# Substitutions in a minibinder against a DUF3368 domain-containing protein

The target is a DUF3368 domain-containing protein from unclassified Bacteroidota.

Target sequence: MIIIADTSALIALSTCNALHLLEALFEKIAVPKLVYDECVIVNKSQSEKLLNFLCNRIELVENTKILDLPSNLGQGEISAMLLYKKVNANYLLIDDNRARKIAKYNDINIVGSLGILLIAKHKKLIKKITPFINMLEESEIYISKQLVHKIKKLAKE

Starting binder: QSMDEILEEIMDILRRLLNAVLRALAESGNNDRELREAEDIIFRAMIVVVNEVPENDEEEERRRRRQ

Computed backbone of the complex, before any changes:
């Protein structure tokens, strides 16, 4: 299975030391150049870990405006959706609510960073999701208390 | 029964199915094509359940109250 990743979800997984779960769950992980640049050059908080993780996972997608998408959608998100379509990916890793709705509307199969943690637990790659969520809650990354509560219930934690 | 409780029940069923499939794969030497396909189906179903969880209501409420 091939997963295309967006910036915010990669930063979240890097922040809670969960990037290796993507390697365990998917055969191929790829990002467009814009997402790589956002993770490594623009966003400094996890740049070293994300550089090491992403440097061999960059896939080219034409920087054309062939899709008429909402102007308030980030260029990294647009580029990730284009790459998903180009390589016939199986999933898009994406956390932003607006981008997730647009992806769903365009028949893109999505998964979020907390969903990765939950699935990893159920596949017995990790014992609990709560320690990872605690690391996110202790960081500058916003996650909804309601979302955390519901994900923990699905995890039986 | 609430939607949240129904989603929890569905996830519990999927988790138990996944555990049984993983156990059967371990006993068969991980080469059973039908069991690997079953694992993939359960994996996809789990993602569907997770995607039905509502998102970010608290953030929107906090943003509205912060000003």
């Amino acid at each position: 299975m091939i997963i295309i990743a967006d910036t915010s979800a990669l930063i979240a997984l890097s922040t809670c030391n969960a990037l290796h779960l993507l390697e365990a769950l998917f055969e191929k992980i790829a990002v467009p150049k814009l997402v790589y640049d956002e993770c490594v050059i623009v966003n400094k908080s996890q740049s070293e870990k994300l550089l090491n993780f992403l440097c061999n996972r960059i896939e080219l997608v034409e920087n054309t405006k062939i899709l008429d998408l909402p102007s308030n959608l980030g260029q990294g998100e647009i580029s990730a959706m284009l790459l998903y379509k180009k390589v016939n990916a199986n999933y898009l890793l994406i956390d932003d609510n607006r981008a997730r709705k647009i992806a769903k509307y365009n028949d893109i199969n999505i998964v979020g960073s907390l969903g990765i943690l939950l699935i990893a637990k159920h596949k017995k790659l990790i014992k609990k999701i709560t320690p990872f969520i605690n690391m996110l809650e202790e960081s500058e990354i916003y996650i909804s208390k309601q979302l955390v509560h519901k994900i923990k219930k699905l995890a039986k934690e | 029964q609430s939607m949240d409780e129904i989603l929890e029940e569905i996830m519990d069923i999927l988790r138990r199915l996944l555990n049984a499939v993983l156990r059967a794969l371990a006993e068969s030497g991980n080469n059973d094509r039908e069991l690997r396909e079953a694992e993939d189906i359960i994996f996809r179903a789990m993602i569907v359940v997770v995607n039905e969880v509502p998102e970010n209501d608290e953030e929107e409420e906090r943003r509205r109250r912060r000003q």

All structures and binding effects described here are computed predictions, not experimental measurements.

## Variant 1

In the binder's second helix, Asp40 changes to Tyr, Asn51 to Trp and Glu59 to Trp. Asn51 hydrogen-bonds to target Arg100 and the Ile110 backbone, Asp40 grazes target Met1, and Glu59 has no stable partner. Put simply, these substitutions are predicted to make the binder stick far less tightly. No reliable complex emerges, possibly because tryptophan cannot fit the polar site of Asn51. The starting design remains the template.

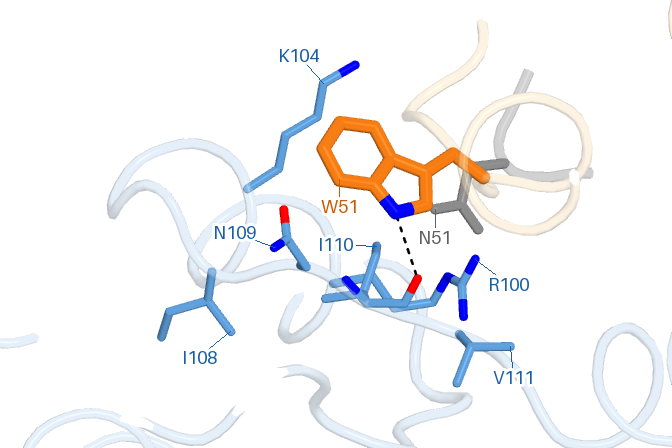
Asn51 to Trp near target Arg100 and Ile110, with the old side chain gray, the new one orange and target residues blue. Each close-up shows one of several predicted models, with close polar atoms joined by dashes; a bond that most other predictions lack is treated as absent in the text.

## Variant 2

Leu18 changes to Ile in the first helix, with Asp40 to Arg and Arg62 to Leu in the second. Leu18 rests against target His122 and Lys123, Asp40 grazes Met1, and Arg62 makes no lasting contact. As a result of these substitutions, predicted affinity increases, and this variant becomes the template. Ile18 keeps only Lys123, Arg40 lies against target Met1, and binder Arg44 gains target Tyr91 and a hydrogen bond to Asn109. Better packing around Arg40 and Arg44 may be responsible, although no substitution is tested alone.

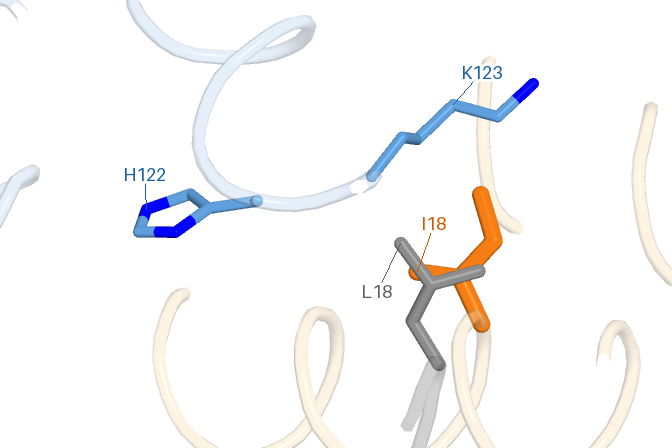
Leu18 to Ile beside target His122 and Lys123.

## Variant 3

In the second helix, Ile47 changes to Met, Val50 to Asp and Arg66 to Asp. Ile47 contacts target Tyr91, Val111 and Ile119, Val50 contacts Leu118, and Arg66 has no steady partner. With these substitutions, the binder is expected to bind far more loosely. It has no dependable placement, plausibly because burying aspartate against a hydrophobic surface is costly.

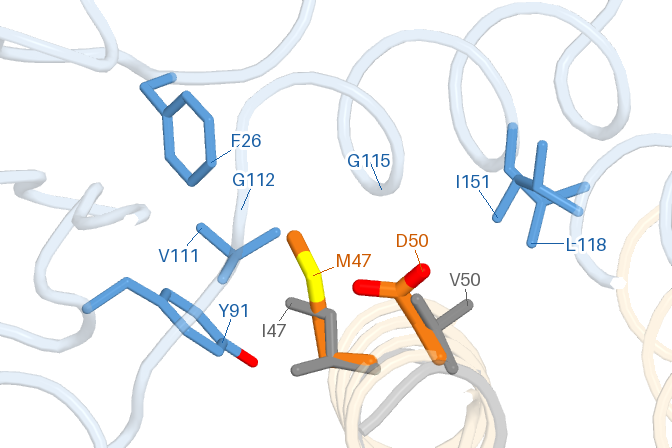
Ile47 to Met and Val50 to Asp near target Tyr91, Val111 and Leu118.

## Variant 4

Leu7 changes to Glu, Arg40 back to Asp and Leu62 to Gly. Leu7, in the first helix, brushes target Leu154, Arg40 contacts Met1, and Leu62 lies outside the interface. Put simply, the modelled binder sticks far less tightly. It shifts as Glu7 pairs with target Lys150, Asp40 scarcely reaches Met1, and binder Arg44 loses Asn109. The new salt bridge may favor a poorer orientation, and glycine may weaken the helix.

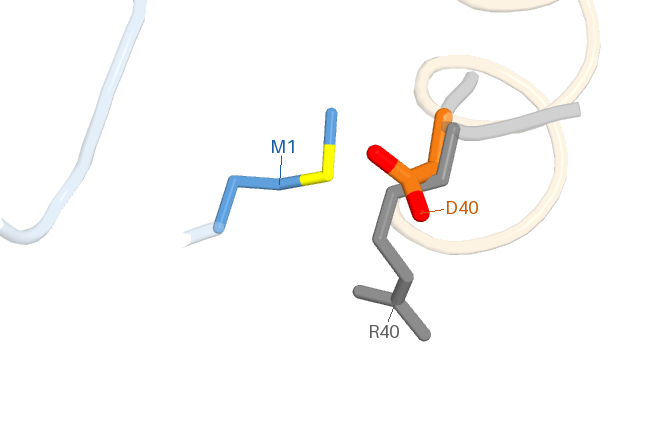
Arg40 to Asp beside target Met1.

## Variant 5

Leu7 changes to Ala, with Glu55 to Asp and Asn56 to His in the second helix. Leu7 brushes target Leu154, Glu55 forms a salt bridge with Arg100, and Asn56 contacts Asn97, Tyr142 and Ser144. After these substitutions, predicted affinity roughly holds, and the template is unchanged. Ala7 still brushes Leu154, Asp55 hydrogen-bonds to target Ser144, and His56 meets Gln146. These contacts seem to offset those lost.

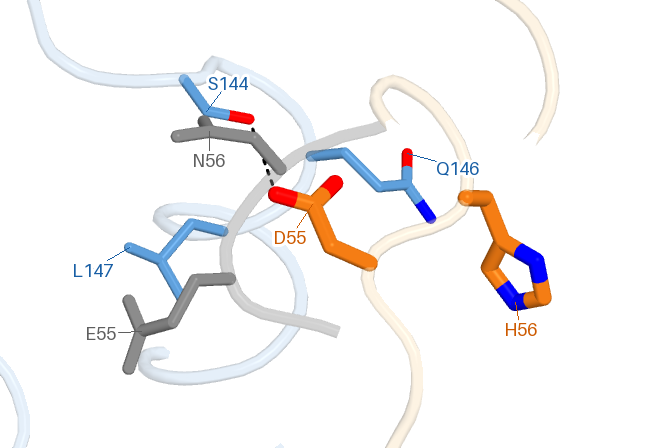
Glu55 to Asp and Asn56 to His near target Ser144 and Gln146, with the template overlaid on the new pose.

## Variant 6

Glu55 to Asp and Asn56 to His recur, now with Leu62 to Arg. In the template, the first two positions engage target Arg100 and the Ser144 region, while Leu62 is free. With this combination, the binder is predicted to bind about as before, and the template stays. Asp55 hydrogen-bonds to target Asn97, His56 grazes Ser144, and Arg62 approaches the similarly charged Lys101. The Arg100 salt bridge again appears replaceable.

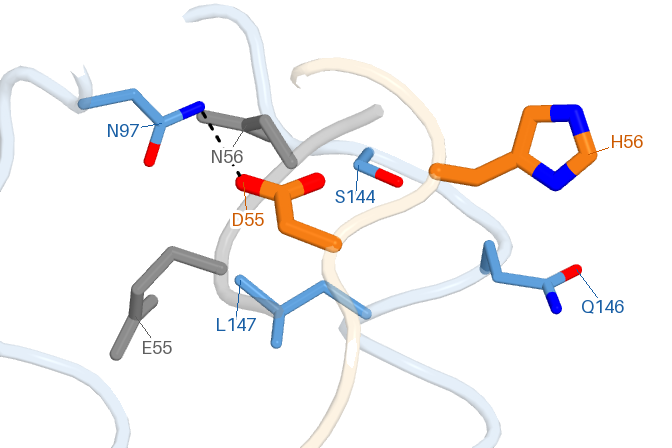
Glu55 to Asp and Asn56 to His near target Asn97 and Ser144, with the template overlaid on the new pose.

## Variant 7

Asp4 changes to Asn, Phe43 to Lys and Asp57 to Asn. Phe43, in the second helix, sits among target Met1, Leu25, Phe26, Tyr91 and Ile119, while the aspartates skim Lys150 and Ser144, respectively. Put simply, the binder is expected to stick far less tightly. No convincing bound arrangement is found, probably because charged lysine suits this nonpolar patch poorly.

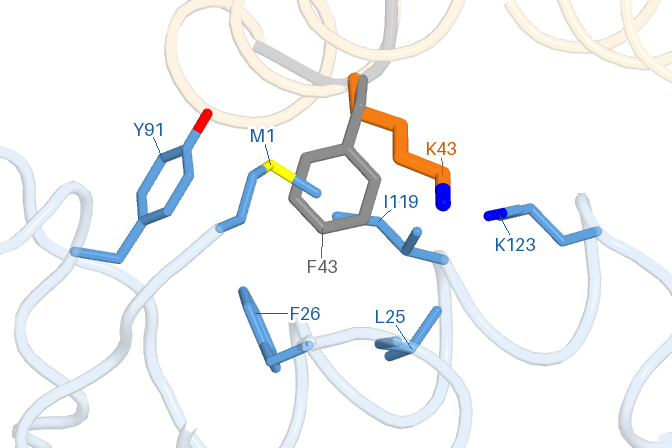
Phe43 to Lys, overlaid on the template pose, near target Leu25, Phe26 and Ile119.

## Variant 8

Arg40 changes to Phe, Phe43 to Tyr and Arg64 to Leu. The original residues contact target Met1, the Phe26 patch and Tyr142, respectively. As a result, computed affinity decreases sharply. Phe40 and Leu64 find no stable partners, Tyr43 moves to target His122 and Lys123, and binder Glu39 loses its salt bridge to Lys123. The added hydroxyl may keep the ring out of the nonpolar patch.

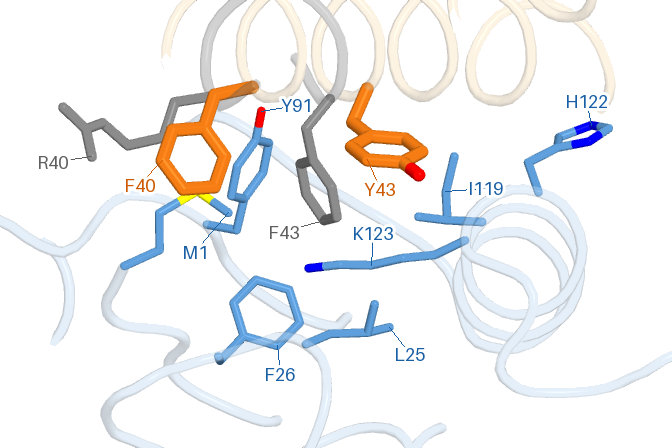
Phe43 to Tyr and Arg40 to Phe with target Met1, Phe26, His122 and Lys123.

## Variant 9

Met11 changes to Arg, Glu55 to Gln and Arg66 to Phe. Met11, in the first helix, contacts target His122, Glu55 pairs with Arg100, and Arg66 is unengaged. Once these substitutions are made, the modelled binder binds far more loosely. It repositions, with Arg11 against target Leu154, Gln55 touching Arg100 and the Gly115 backbone, and Phe66 free. Added positive charge may suit this basic surface poorly.

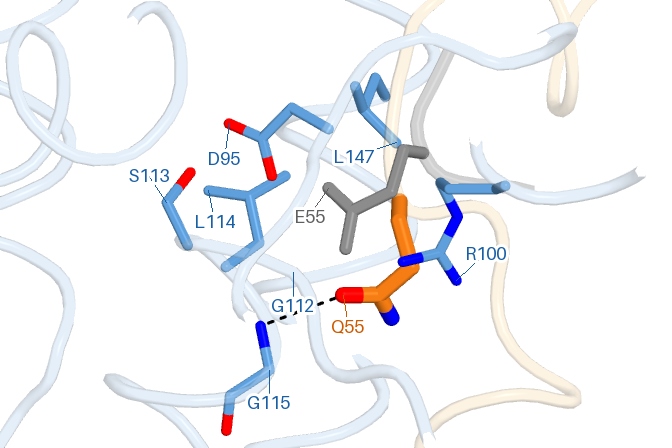
Glu55 to Gln near target Arg100 and Gly115.

## Variant 10

Arg15 changes to Tyr, Glu55 to Val and Asn56 to Tyr. Arg15, in the first helix, lies against target His122 near Lys156, Glu55 pairs with Arg100, and Asn56 hydrogen-bonds to Asn97 and Ser144. Put simply, the binder is predicted to stick much less tightly. In a displaced pose, Tyr15 contacts His122 and Lys156, Val55 only skims Asn97, and Tyr56 is unengaged. Losing polar contacts without replacement is a likely cause.

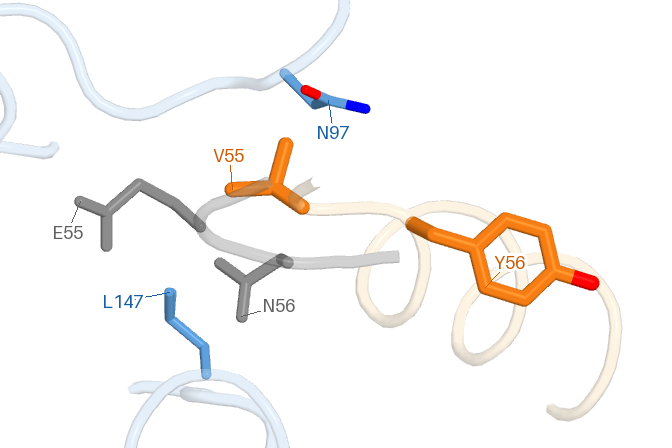
Glu55 to Val and Asn56 to Tyr near target Asn97 and Leu147, with the template overlaid on the new pose.

## Variant 11

Asn19 changes to Glu, Glu55 to Lys and Glu58 to Asn. Asn19, in the first helix, hydrogen-bonds to the target His122 backbone and touches Lys124, while the glutamates pair with Arg100 and Lys101. As a result, predicted affinity decreases. Glu19 retains only Lys124, and neither Lys55 nor Asn58 holds a contact. Removing both acids probably weakens attraction to this basic region.

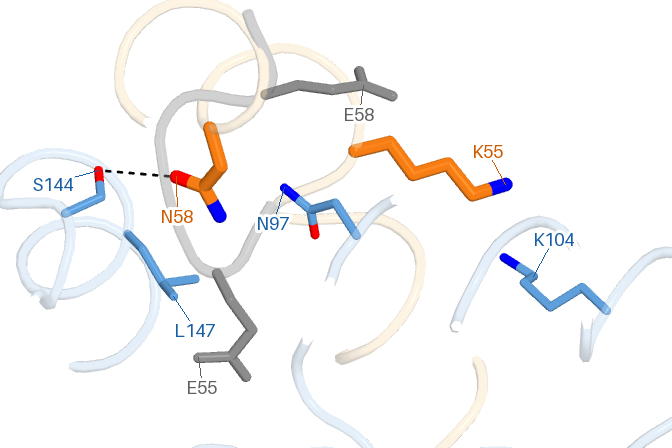
Glu55 to Lys and Glu58 to Asn near target Asn97 and Lys104, with the template overlaid on the new pose.

## Variant 12

Asp4 changes to Pro and Glu8 to Leu in the first helix, with Glu58 to Pro in the second. Asp4 skims target Lys150, Glu8 contacts Lys153, and Glu58 pairs with Lys101. With these in place, the binder is expected to bind far more loosely. It shifts, bringing Pro4 and Leu8 onto target Leu154 and Pro58 onto Tyr142. Lost charge complementarity and helix distortion by proline may both contribute.

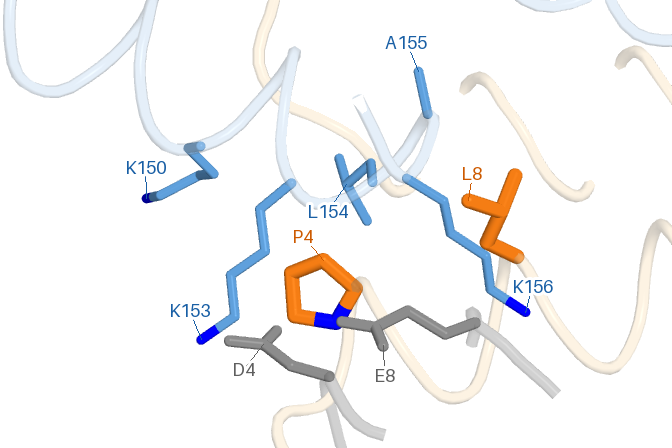
Glu8 to Leu and Asp4 to Pro near target Lys150, Lys153 and Leu154.

## Variant 13

Leu7 changes to Trp, Val49 to Met and Asn51 to Val. Leu7 and Val49 brush target Leu154, while Asn51 hydrogen-bonds to Arg100 and Ile110. Put simply, the modelled binder sticks far less tightly. The pose moves, Trp7 contacts target His122 and Leu154, and Met49 is unengaged. Val51 bonds to Arg100 through its backbone but merely rests against Ile110. As in variant 1, the loss of the asparagine amide may matter.

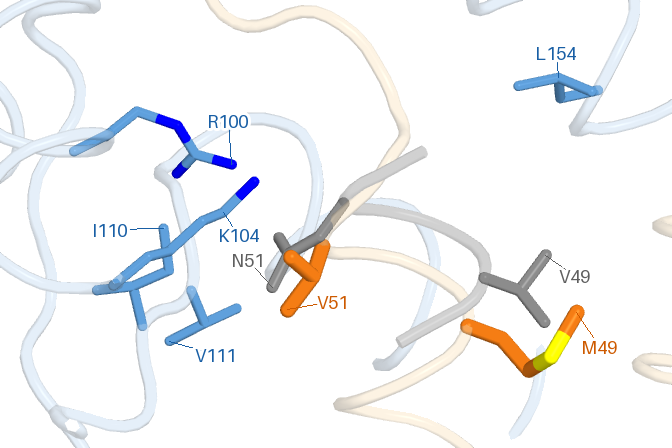
Asn51 to Val and Val49 to Met with target Arg100, Ile110 and Leu154.

## Variant 14

Asp12 changes to Glu in the first helix, with Pro54 to Ile and Asp57 to His in the second. Asp12 forms a salt bridge with target Lys156, while Pro54 and Asp57 graze Leu147 and Ser144. As a result, predicted affinity increases, and this variant becomes the template. Ile54 lies against target Arg100, and His57 hydrogen-bonds to Ser144 and contacts Gln146 and Leu147, although Glu12 hardly reaches Lys156. The added packing, and perhaps a more regular helix without proline, could explain the gain.

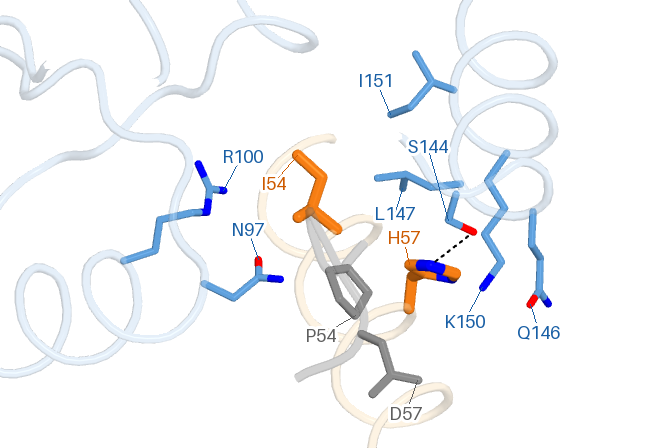
Asp57 to His and Pro54 to Ile near target Arg100, Ser144 and Gln146, with the earlier binder overlaid on the new pose.

## Variant 15

Binder Gln1 changes to Met, with Glu39 to Asp and Phe43 to Met in the second helix. Terminal Gln1 is free, Glu39 pairs with target Lys123, and Phe43 now contacts Ile119 and Lys123. Once these substitutions are made, the binder is predicted to bind more tightly, and all are carried forward. The terminus stays free, Asp39 keeps the salt bridge, and Met43 reaches target Met1, Leu25, Phe26 and Ile119. Flexible methionine may fit this patch better in the current pose.

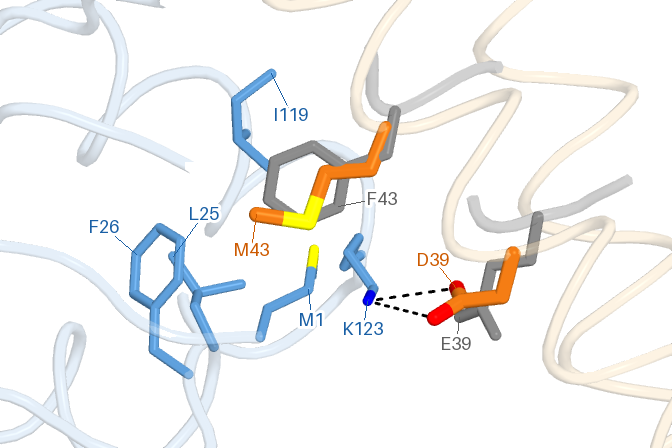
Phe43 to Met and Glu39 to Asp near target Phe26, Ile119 and Lys123.

## Variant 16

Leu7 changes to Lys, Ile18 to Tyr and Arg64 to His. Leu7 brushes target Leu154, Ile18 contacts Lys123, and Arg64 hydrogen-bonds to Gln146. Put simply, the binder is expected to stick less tightly. Lys7 still brushes Leu154, Tyr18 adds target His122, and His64 disengages. Binder Met11 and Leu22 lose His122 and Lys123, respectively, suggesting that tyrosine crowds its neighbors.

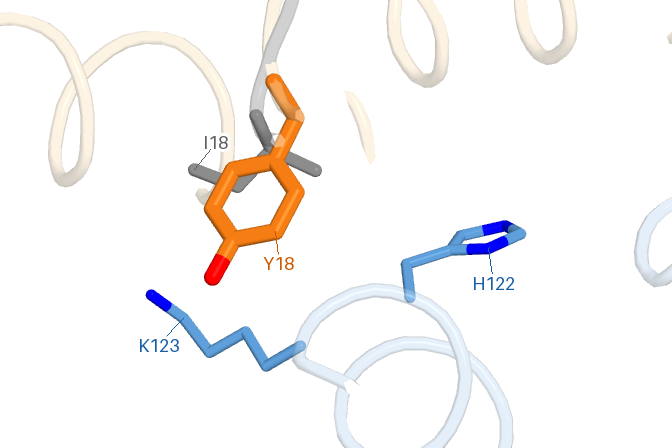
Ile18 to Tyr beside target His122 and Lys123.

## Final design and target preferences

The best design is variant 15, which includes the substitutions of variants 2 and 14 and is predicted to bind far more tightly than the starting binder.

Final binder: MSMDEILEEIMEILRRLINAVLRALAESGNNDRELREADRIIMRAMIVVVNEVIENHEEEELRRRRQ

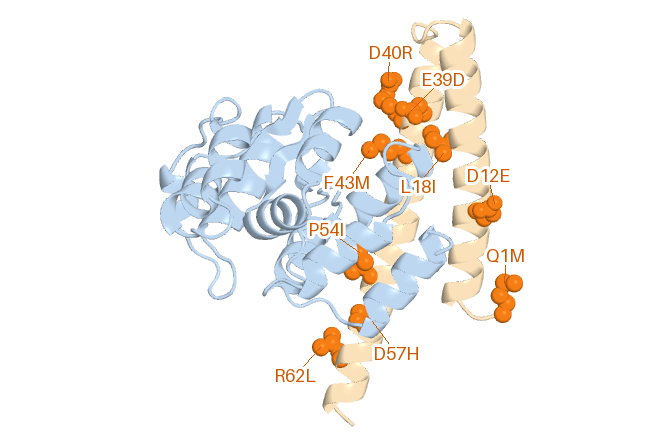
The final complex, with the target pale blue, the binder pale orange and substituted side chains as orange spheres.

Because substitutions come in groups, individual preferences are inferences. The predictions favor a nonpolar second-helix face, with Met43, Met46, Ile47 and Val50 covering the region of target Phe26, Val111, Leu118 and Ile119. Binder Met11 and Ile18 flank it at target His122 and Lys123. They also favor a small hydrogen-bonding amide at position 51, and Ile54 together with His57 against target Arg100 and the Ser144 region. Around the edge, acids at binder positions 4, 39, 55 and 60 complement target Lys150, Lys123 and Lys104.

The predictions disfavor combinations that put polar or charged groups at positions 43 or 50, replace Asn51 with a hydrophobic residue, remove the acid at position 55, or introduce proline or glycine into the helices.